# Fitting a helical minibinder to a Thermotogota transcriptional repressor

The starting design was an 85-residue minibinder that laid its first and third helices against a transcriptional repressor from a Thermotogota bacterium.

Target sequence: MYKMTKIRREVLKVVSLSEQPTTAEDIHAALRGHANLASIYRALNWLEDMEYIKSVSFGSGPRYFFSKEKHYHFLLCKVCGKIQVIAECPLNTHINDFEKRYGFTVSDHVLYFRGVCKECKKRGKRRN

Starting binder: DVLEKMFDILDKFFDEMEEIAKNNDLNIVKKEFSKALEQAEEKIEELRKGSKGDKEVNNIYQLLIFIMKAIFEEMLAEKEASKQQ

Predicted starting complex, target first:
Amino acid sequence: MYKMTKIRREVLKVVSLSEQPTTAEDIHAALRGHANLASIYRALNWLEDMEYIKSVSFGSGPRYFFSKEKHYHFLLCKVCGKIQVIAECPLNTHINDFEKRYGFTVSDHVLYFRGVCKECKKRGKRRN
Amino acid sequence: DVLEKMFDILDKFFDEMEEIAKNNDLNIVKKEFSKALEQAEEKIEELRKGSKGDKEVNNIYQLLIFIMKAIFEEMLAEKEASKQQ
Repeated sequence: MYKMTKIRREVLKVVSLSEQPTTAEDIHAALRGHANLASIYRALNWLEDMEYIKSVSFGSGPRYFFSKEKHYHFLLCKVCGKIQVIAECPLNTHINDFEKRYGFTVSDHVLYFRGVCKECKKRGKRRN
Repeated sequence: DVLEKMFDILDKFFDEMEEIAKNNDLNIVKKEFSKALEQAEEKIEELRKGSKGDKEVNNIYQLLIFIMKAIFEEMLAEKEASKQQ
């Protein structure tokens, strides 16, 4: 029962094939009612525990899941919780420089930016 | 589409492993598990080679090979544990 069950394989497939990080609700919609949200959360937790996928969450917002091998950076709206994915790594040249200068081998890094999205900026401008 | 075919291979591999696991003869199960894994690995490798250099295909390939080996070891360990009872 703790193996790669059908629901776990289906959830992994949806997460792995998505071009962007996904929420449990996104996966539920992609599976078209073949699995309930509770089963999807259990599969996601198991897949993350096994390190087949990763997740990120920001404050009270939903968890966003993506394949273990993906390298994403994020713009997070601190007002509405929306994320914008940055697929490119903005640190590559700096990481190379750090390795040279400090004799360090960098194996991983975490980067996201907090701010206000375009829509929330419009609302803020209309409010005093 | 290549990635969907890779996941189809994973599903077929798991289905084959479950069918093999119904046999109570551990020696037969070990042999057939190894054969199923080798065949699935060959099929996925053929898809990877056909995609030549696609980074996403290579990444998913490595993940699925890792998962299939983990399935193999987990299911074999379960069969071995049930024989010791």

On helix 1, L3 and F7 covered the target's L12, K13, S16 and L17, while L10, D11 and F14 gathered around target R9. On helix 3, L63, F66, I67 and I71 lined target M4 and Y52, N59 touched target E69, and E56 formed a salt bridge with target K70. All structures, and all judgments of whether binding rose, fell or held, were computed rather than measured.

## Trial 1

The substitutions were E to R at position 56, the partner of target K70, and I to L at position 60, which grazed target S16 and E69. The variant was predicted to be a much stronger hit than the start and became the current lead.

R56 paired with target E19, L60 brushed target S16 and L17, and binder D15 gained a salt bridge to target R9. The new charge pairs plausibly improved the seating, although neither substitution was tested alone.

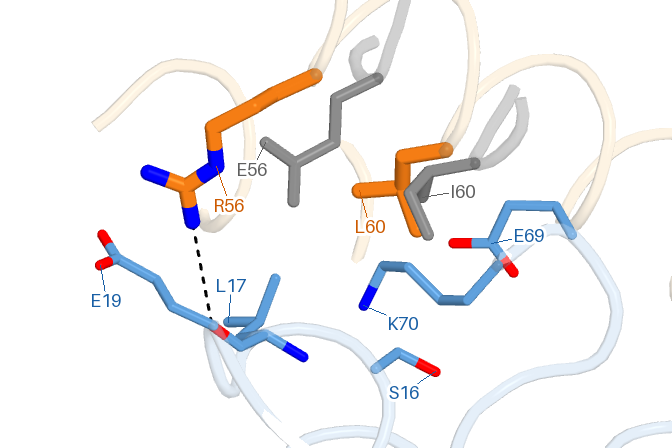
E to R at position 56 and I to L at position 60 near target S16, L17, E19, E69 and K70, with old side chains gray, new ones orange and target residues blue. Here and below, any dashes link polar atoms that lie close in one sampled model; the description keeps to bonds found in a majority of the models.

## Trial 2

N to T at position 59 altered a contact with target E69, and F to M at position 66 removed a ring lying against target Y52 and K68. In the prediction, this variant bound less strongly than the current lead.

T59 kept its contact, but M66 reached only Y52. Binder E4 and D15 lost their salt bridges to target K13 and R9, suggesting that changes on helix 3 had unsettled helix 1.

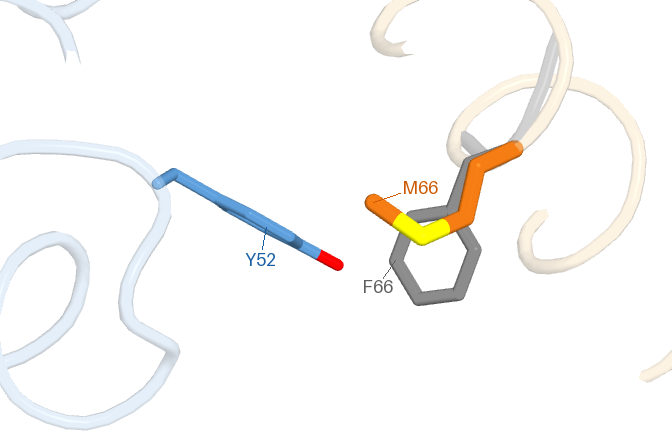
F to M at position 66 beside target Y52, with the old binder laid onto the new pose.

## Trial 3

E to Q at position 4 neutralized the partner of target K13, alongside N to Q at position 59, against target E69. Per the model, the pair probably left recognition intact, and the lead was unchanged.

Q4 only skimmed target K13 and L17, while the longer Q59 reached both E69 and K70. Either the salt bridge mattered little or the added contact offset it.

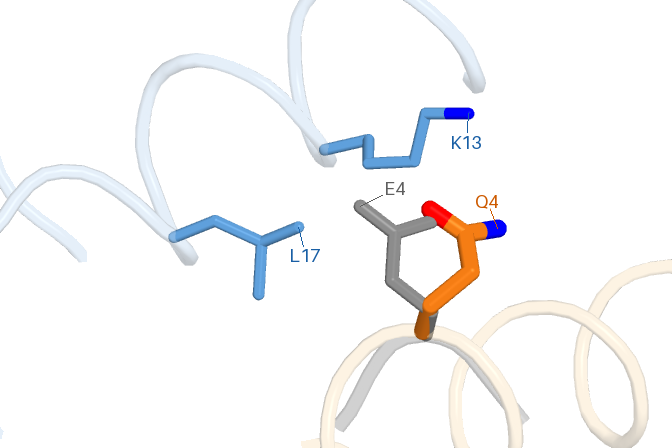
E to Q at position 4 near target K13 and L17.

## Trial 4

Helix 3 received L to V at position 63, F to S at position 66 and E to M at position 74, where the old residues met target E69, Y52 with K68, and Y2, respectively. Predicted binding worsened sharply.

No reliable placement emerged. Shrinking two neighboring hydrophobic side chains may have hollowed out the interface, but the blame could not be divided.

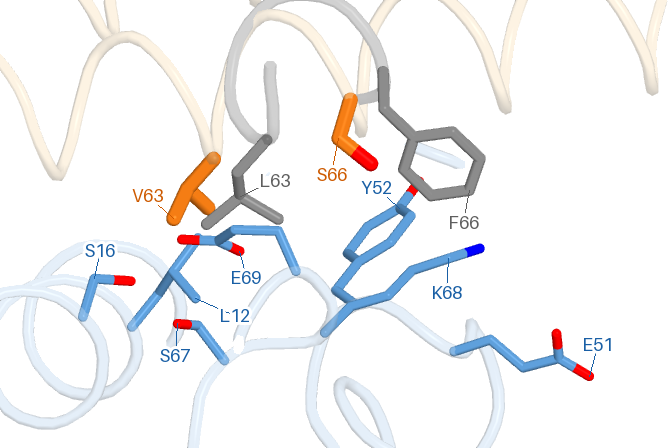
L to V at position 63 and F to S at position 66 near target Y52, S67, K68 and E69.

## Trial 5

K to R at position 30 and K to L at position 79 replaced lysines with no persistent target contact. The variant was a comparable predicted hit and was not kept.

The new residues also stayed clear of the target, which probably explained the indifference.

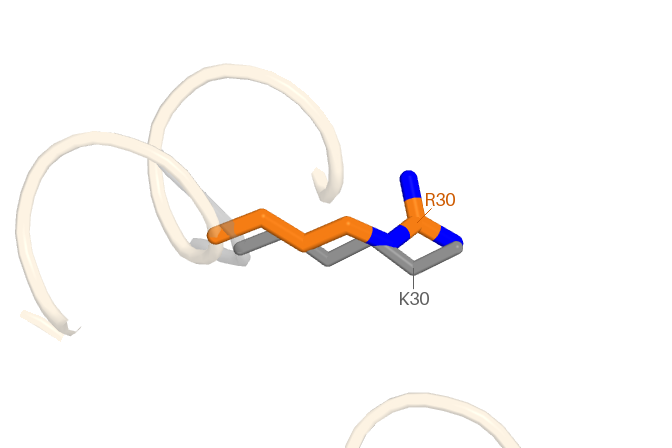
K to R at position 30, with no target residue close enough to draw.

## Trial 6

F to I at position 14 removed a ring against target M4 and R9, and L to K at position 63 put a charge beside target E69. The variant was computed to bind far less strongly than the current lead.

The model could not place it with confidence. A nearby acid was apparently not enough to compensate for altering two hydrophobic contacts.

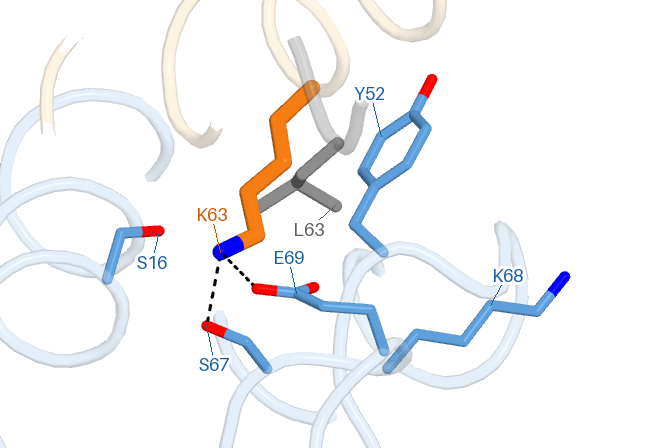
L to K at position 63 near target S16, Y52 and E69.

## Trial 7

This trial combined E to S at position 18, L to I at position 60 and F to A at position 66. The old residues had paired with target R9, grazed S16 and L17, and rested on Y52 and K68, respectively. Modelled recognition was roughly preserved, and the lead stayed.

S18 and A66 made no lasting contacts and I60 remained marginal, but R56 gained a hydrogen bond to the backbone of target S16. The ring at 66 was thus dispensable here, and reverting position 60 hinted that R56 had driven the earlier gain.

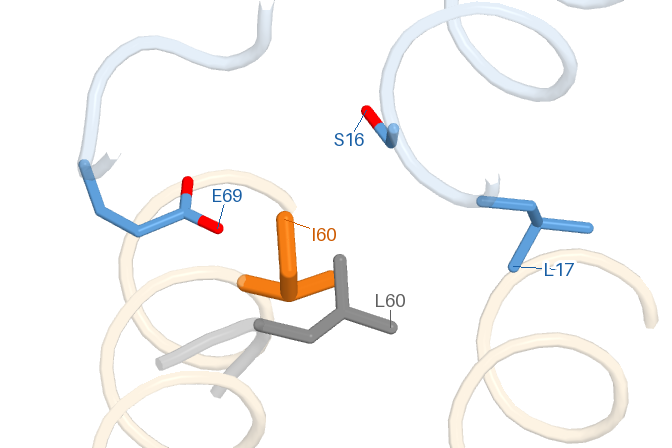
L to I at position 60 near target S16, L17 and E69.

## Trial 8

R to D at position 56 reversed the charge facing target E19, and F to L at position 66 trimmed the contact with target Y52 and K68. Binding was predicted to worsen.

D56 paired with target K70, as the original glutamate had, and L66 lost touch with the target. Several starting contacts returned while the E4 and D15 salt bridges disappeared, suggesting a slide back toward the original seating.

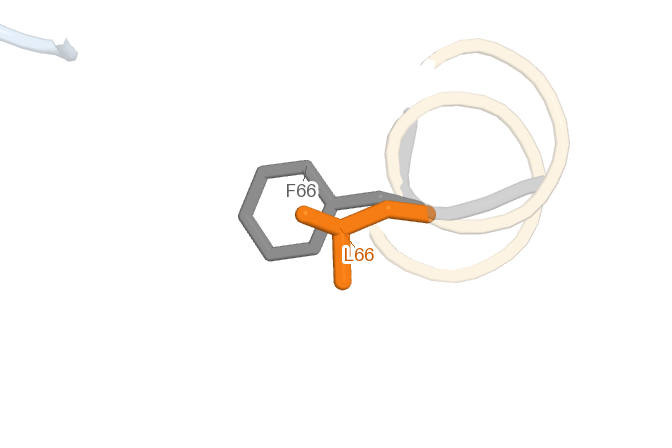
F to L at position 66, with the old binder laid onto the new pose and no target residue close enough to draw.

## Trial 9

F to V at position 7 shrank the residue covering target L12, K13, S16 and L17, while N to E at position 59 added an acid beside target E69. The predicted hit was comparable to the current lead, which was retained.

V7 held only K13 and L17, but E59 formed a salt bridge with target K70. Loss and gain may have cancelled.

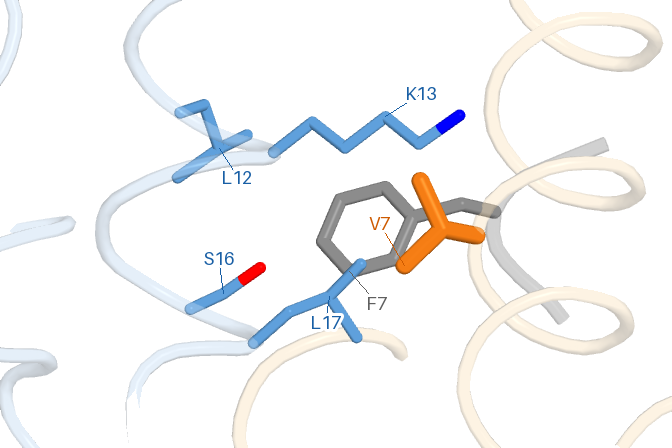
F to V at position 7 near target L12, K13, S16 and L17.

## Trial 10

The substitutions were E to R at position 18, the partner of target R9, and E to V at position 74, against target Y2. The variant was expected to bind much less strongly.

No dependable complex was obtained. Since serine had been tolerated at 18, repulsion from target R9 seemed likelier than simple loss of the salt bridge, though V74 could have contributed.

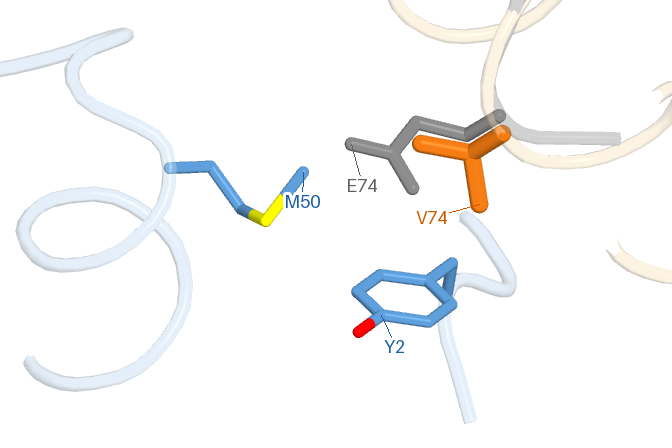
E to V at position 74 near target Y2 and M50, with the variant laid onto the earlier design's pose.

## Trial 11

R to F at position 56 removed the partner of target E19. With it came F to L at position 66 and A to S at position 70, both sites touching target Y52. Per the model, these probably impaired recognition.

The binder shifted, F56 settled against target S67, E69 and K70, and neither L66 nor S70 held a contact. Aromatic packing seemingly could not make up for the lost charge pair and Y52 contacts.

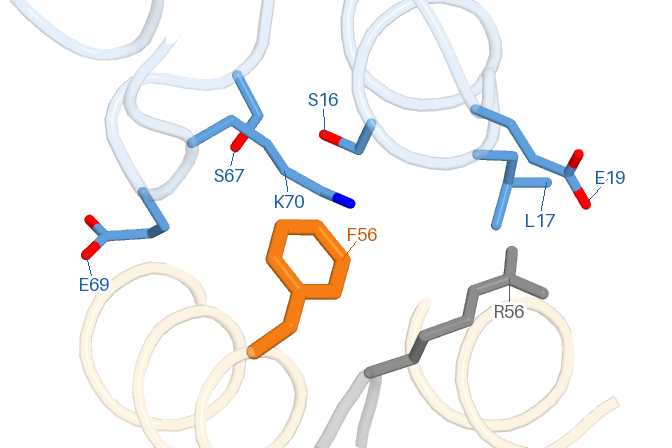
R to F at position 56 near target E19, S67, E69 and K70.

## Trial 12

D to S at position 11 and E to R at position 18 removed two acids near target R9, and R to K at position 56 changed the partner of target E19. Computed binding fell steeply.

The placement was again uncertain. Arginine at 18, shared with trial 10, was the natural suspect, so little could be concluded about lysine at 56.

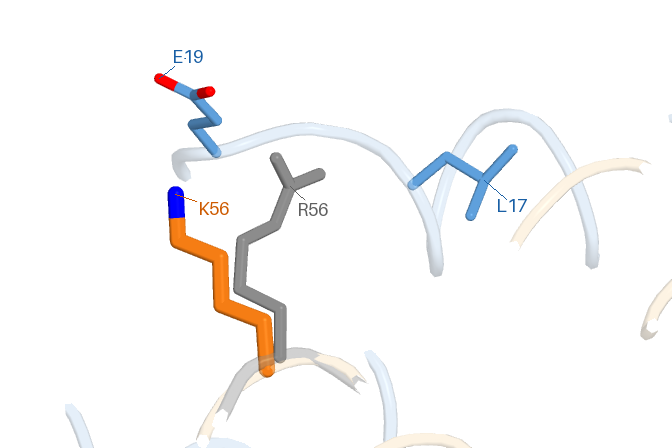
R to K at position 56 near target L17 and E19, with the variant laid onto the earlier design's pose.

## Trial 13

Helix 1 received F to W at position 7, L to F at position 10 and E to D at position 18. F7 had covered target L12, K13, S16 and L17, L10 had grazed L12, and E18 had paired with R9. The variant was a stronger predicted hit and became the current lead.

W7 lay against target R9, L12 and K13, F10 reached M4 and L12, and D18 brushed K3. The larger rings probably filled this surface better, using the aliphatic stems of the target's basic residues too.

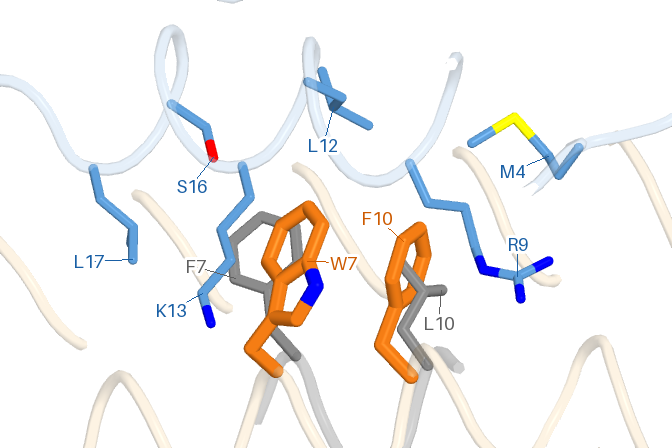
F to W at position 7 and L to F at position 10 near target M4, R9, L12 and K13.

## Trial 14

W to Y at position 7 changed the ring over target R9, L12 and K13, and L to K at position 63 replaced the leucine against target S67, K68 and E69. The model had this variant binding far less strongly than the current lead.

Y7 retained only K13. K63 hydrogen-bonded to target S16, S67 and the Y52 backbone and paired with E69, but these bonds may not have repaid the cost of burying a charge.

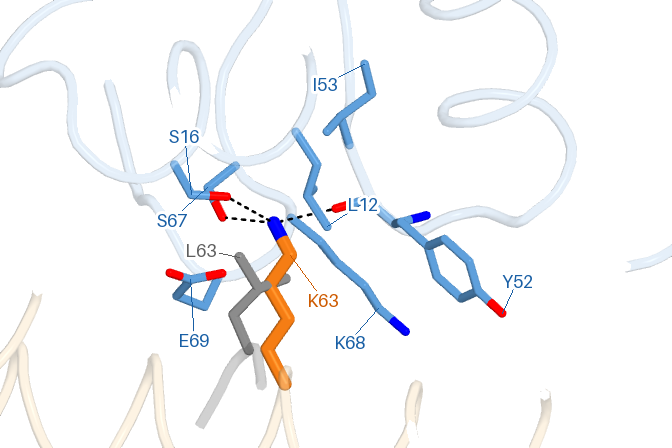
L to K at position 63 near target S16, Y52, S67 and E69.

## Trial 15

E to I at position 4 removed the partner of target K13, and E to Q at position 78 altered a faint contact with target Y2. Predicted recognition stayed about the same, and neither was kept.

I4 skimmed target K13 and L17, and Q78 still grazed Y2. Both positions appeared peripheral.

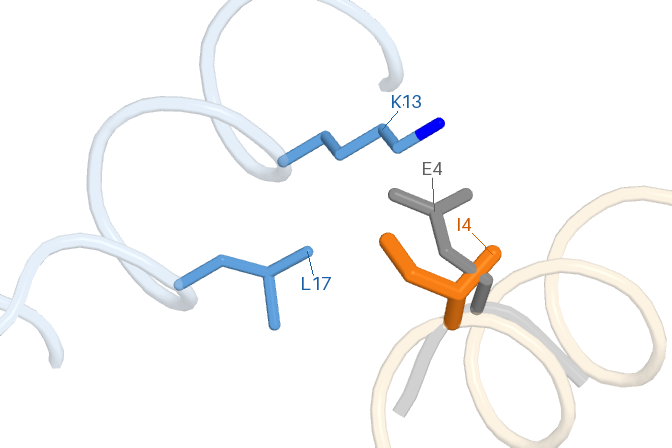
E to I at position 4 near target K13 and L17.

## Trial 16

The substitutions were D to N at position 11, which paired with target R9, K to R at position 31, off the interface, and N to E at position 59, against target E69. Computed binding held, leaving the lead unchanged.

N11 hydrogen-bonded to R9, R31 stayed away, and E59 paired with target K70. One salt bridge had apparently been traded for another.

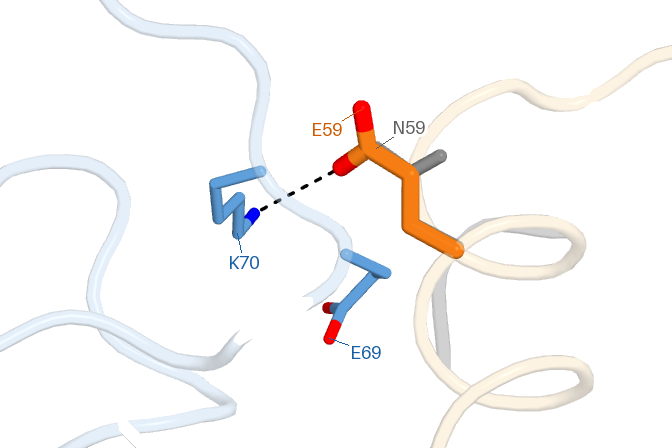
N to E at position 59 near target E69 and K70.

## Trial 17

N to Q at position 59 and Q to N at position 62 exchanged amides beside target E69, which N59 touched and Q62 only grazed. The result was a stronger predicted hit and became the current lead.

Q59 spanned target E69 and K70, and N62 nestled against E69. Q59 had brought no gain in trial 3, so N62 or the pairing may have mattered, though contacts lost elsewhere left the explanation incomplete.

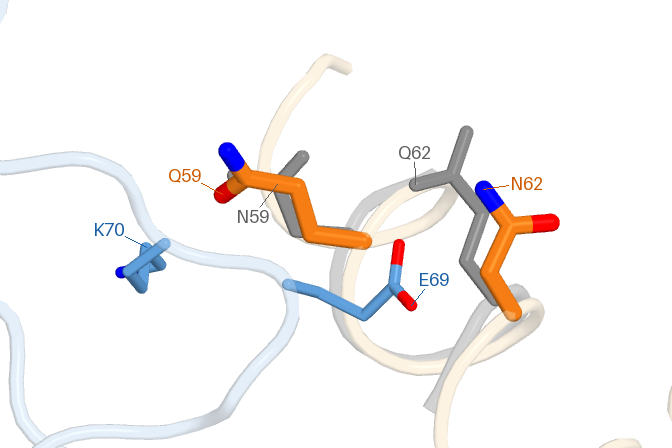
N to Q at position 59 and Q to N at position 62 near target E69 and K70.

## Trial 18

W to F at position 7 reduced the ring over target R9, L12 and K13, and E to L at position 78 changed a glancing contact with target M1 and Y2. The variant was predicted to bind about as strongly as the current lead and was not adopted.

F7 kept all three contacts, while L78 made none. Tryptophan therefore looked optional, pointing toward F10 as a source of the gain in trial 13.

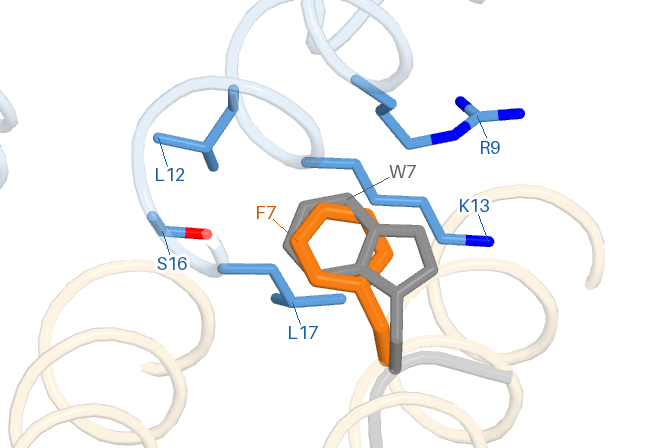
W to F at position 7 near target R9, L12 and K13.

## Trial 19

E to Q at position 4 neutralized the partner of target K13, and L to Y at position 63 enlarged the residue against target Y52 and K68. Per the model, recognition was probably severely impaired.

Q4 hydrogen-bonded to K13. Y63 touched target L12, S16, Y52, S67 and E69 and bonded to the Y52 backbone, but binder Q59 lost target K70 and N62 lost E69. With Q4 tolerated earlier, the likelier cause was a bulky tyrosine displacing its neighbors.

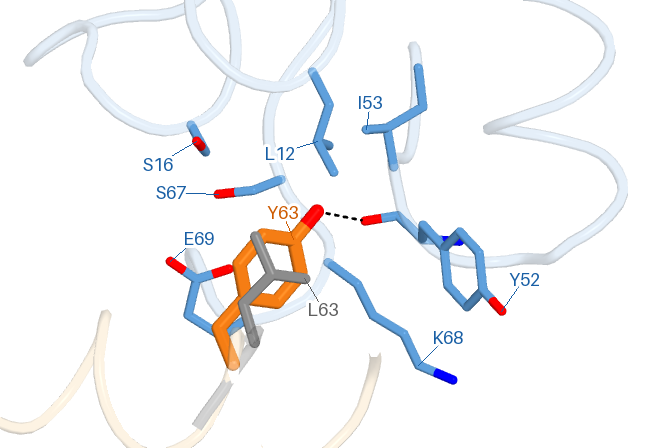
L to Y at position 63 near target L12, S16, Y52, S67 and E69.

## What the target wants

The best design came from trial 17 and carried the substitutions of trials 1, 13 and 17. Its interface was modelled with confidence, and its predicted binding was far better than the start's.

Final binder: DVLEKMWDIFDKFFDEMDEIAKNNDLNIVKKEFSKALEQAEEKIEELRKGSKGDKRVNQLYNLLIFIMKAIFEEMLAEKEASKQQ

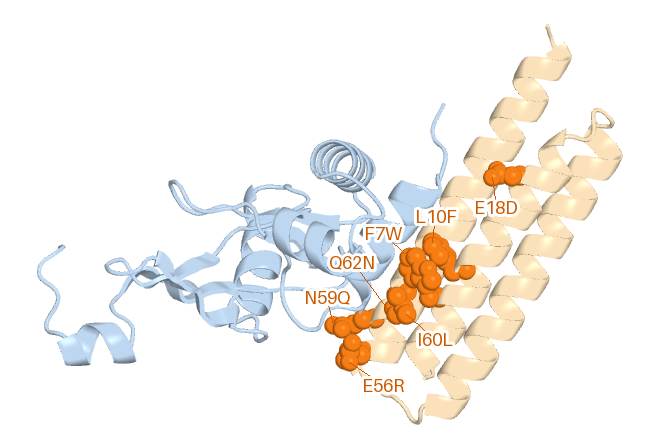
The whole final complex, with the target pale blue, the binder pale orange and side chains that differ from the start as orange spheres.

On helix 1, the predictions favored aromatic residues at binder positions 7, 10 and 14 over target M4, R9, L12 and K13, with W or F serving at 7. Acids at 11, 15 and 18 complemented target R9 and K3, although individual salt bridges could be spared.

On helix 3, they favored arginine at 56 facing target E19, and Q59 with N62 along target E69 and K70. L63, F66, I67 and I71 supplied a hydrophobic face for target Y52 and M4. Binder positions 4, 30, 31, 78 and 79 were permissive.

The changes to avoid were arginine at 18, loss of arginine at 56, and a smaller, charged or bulkier residue at 63. Each accompanied weaker predicted binding whenever it was tried, though always alongside other substitutions.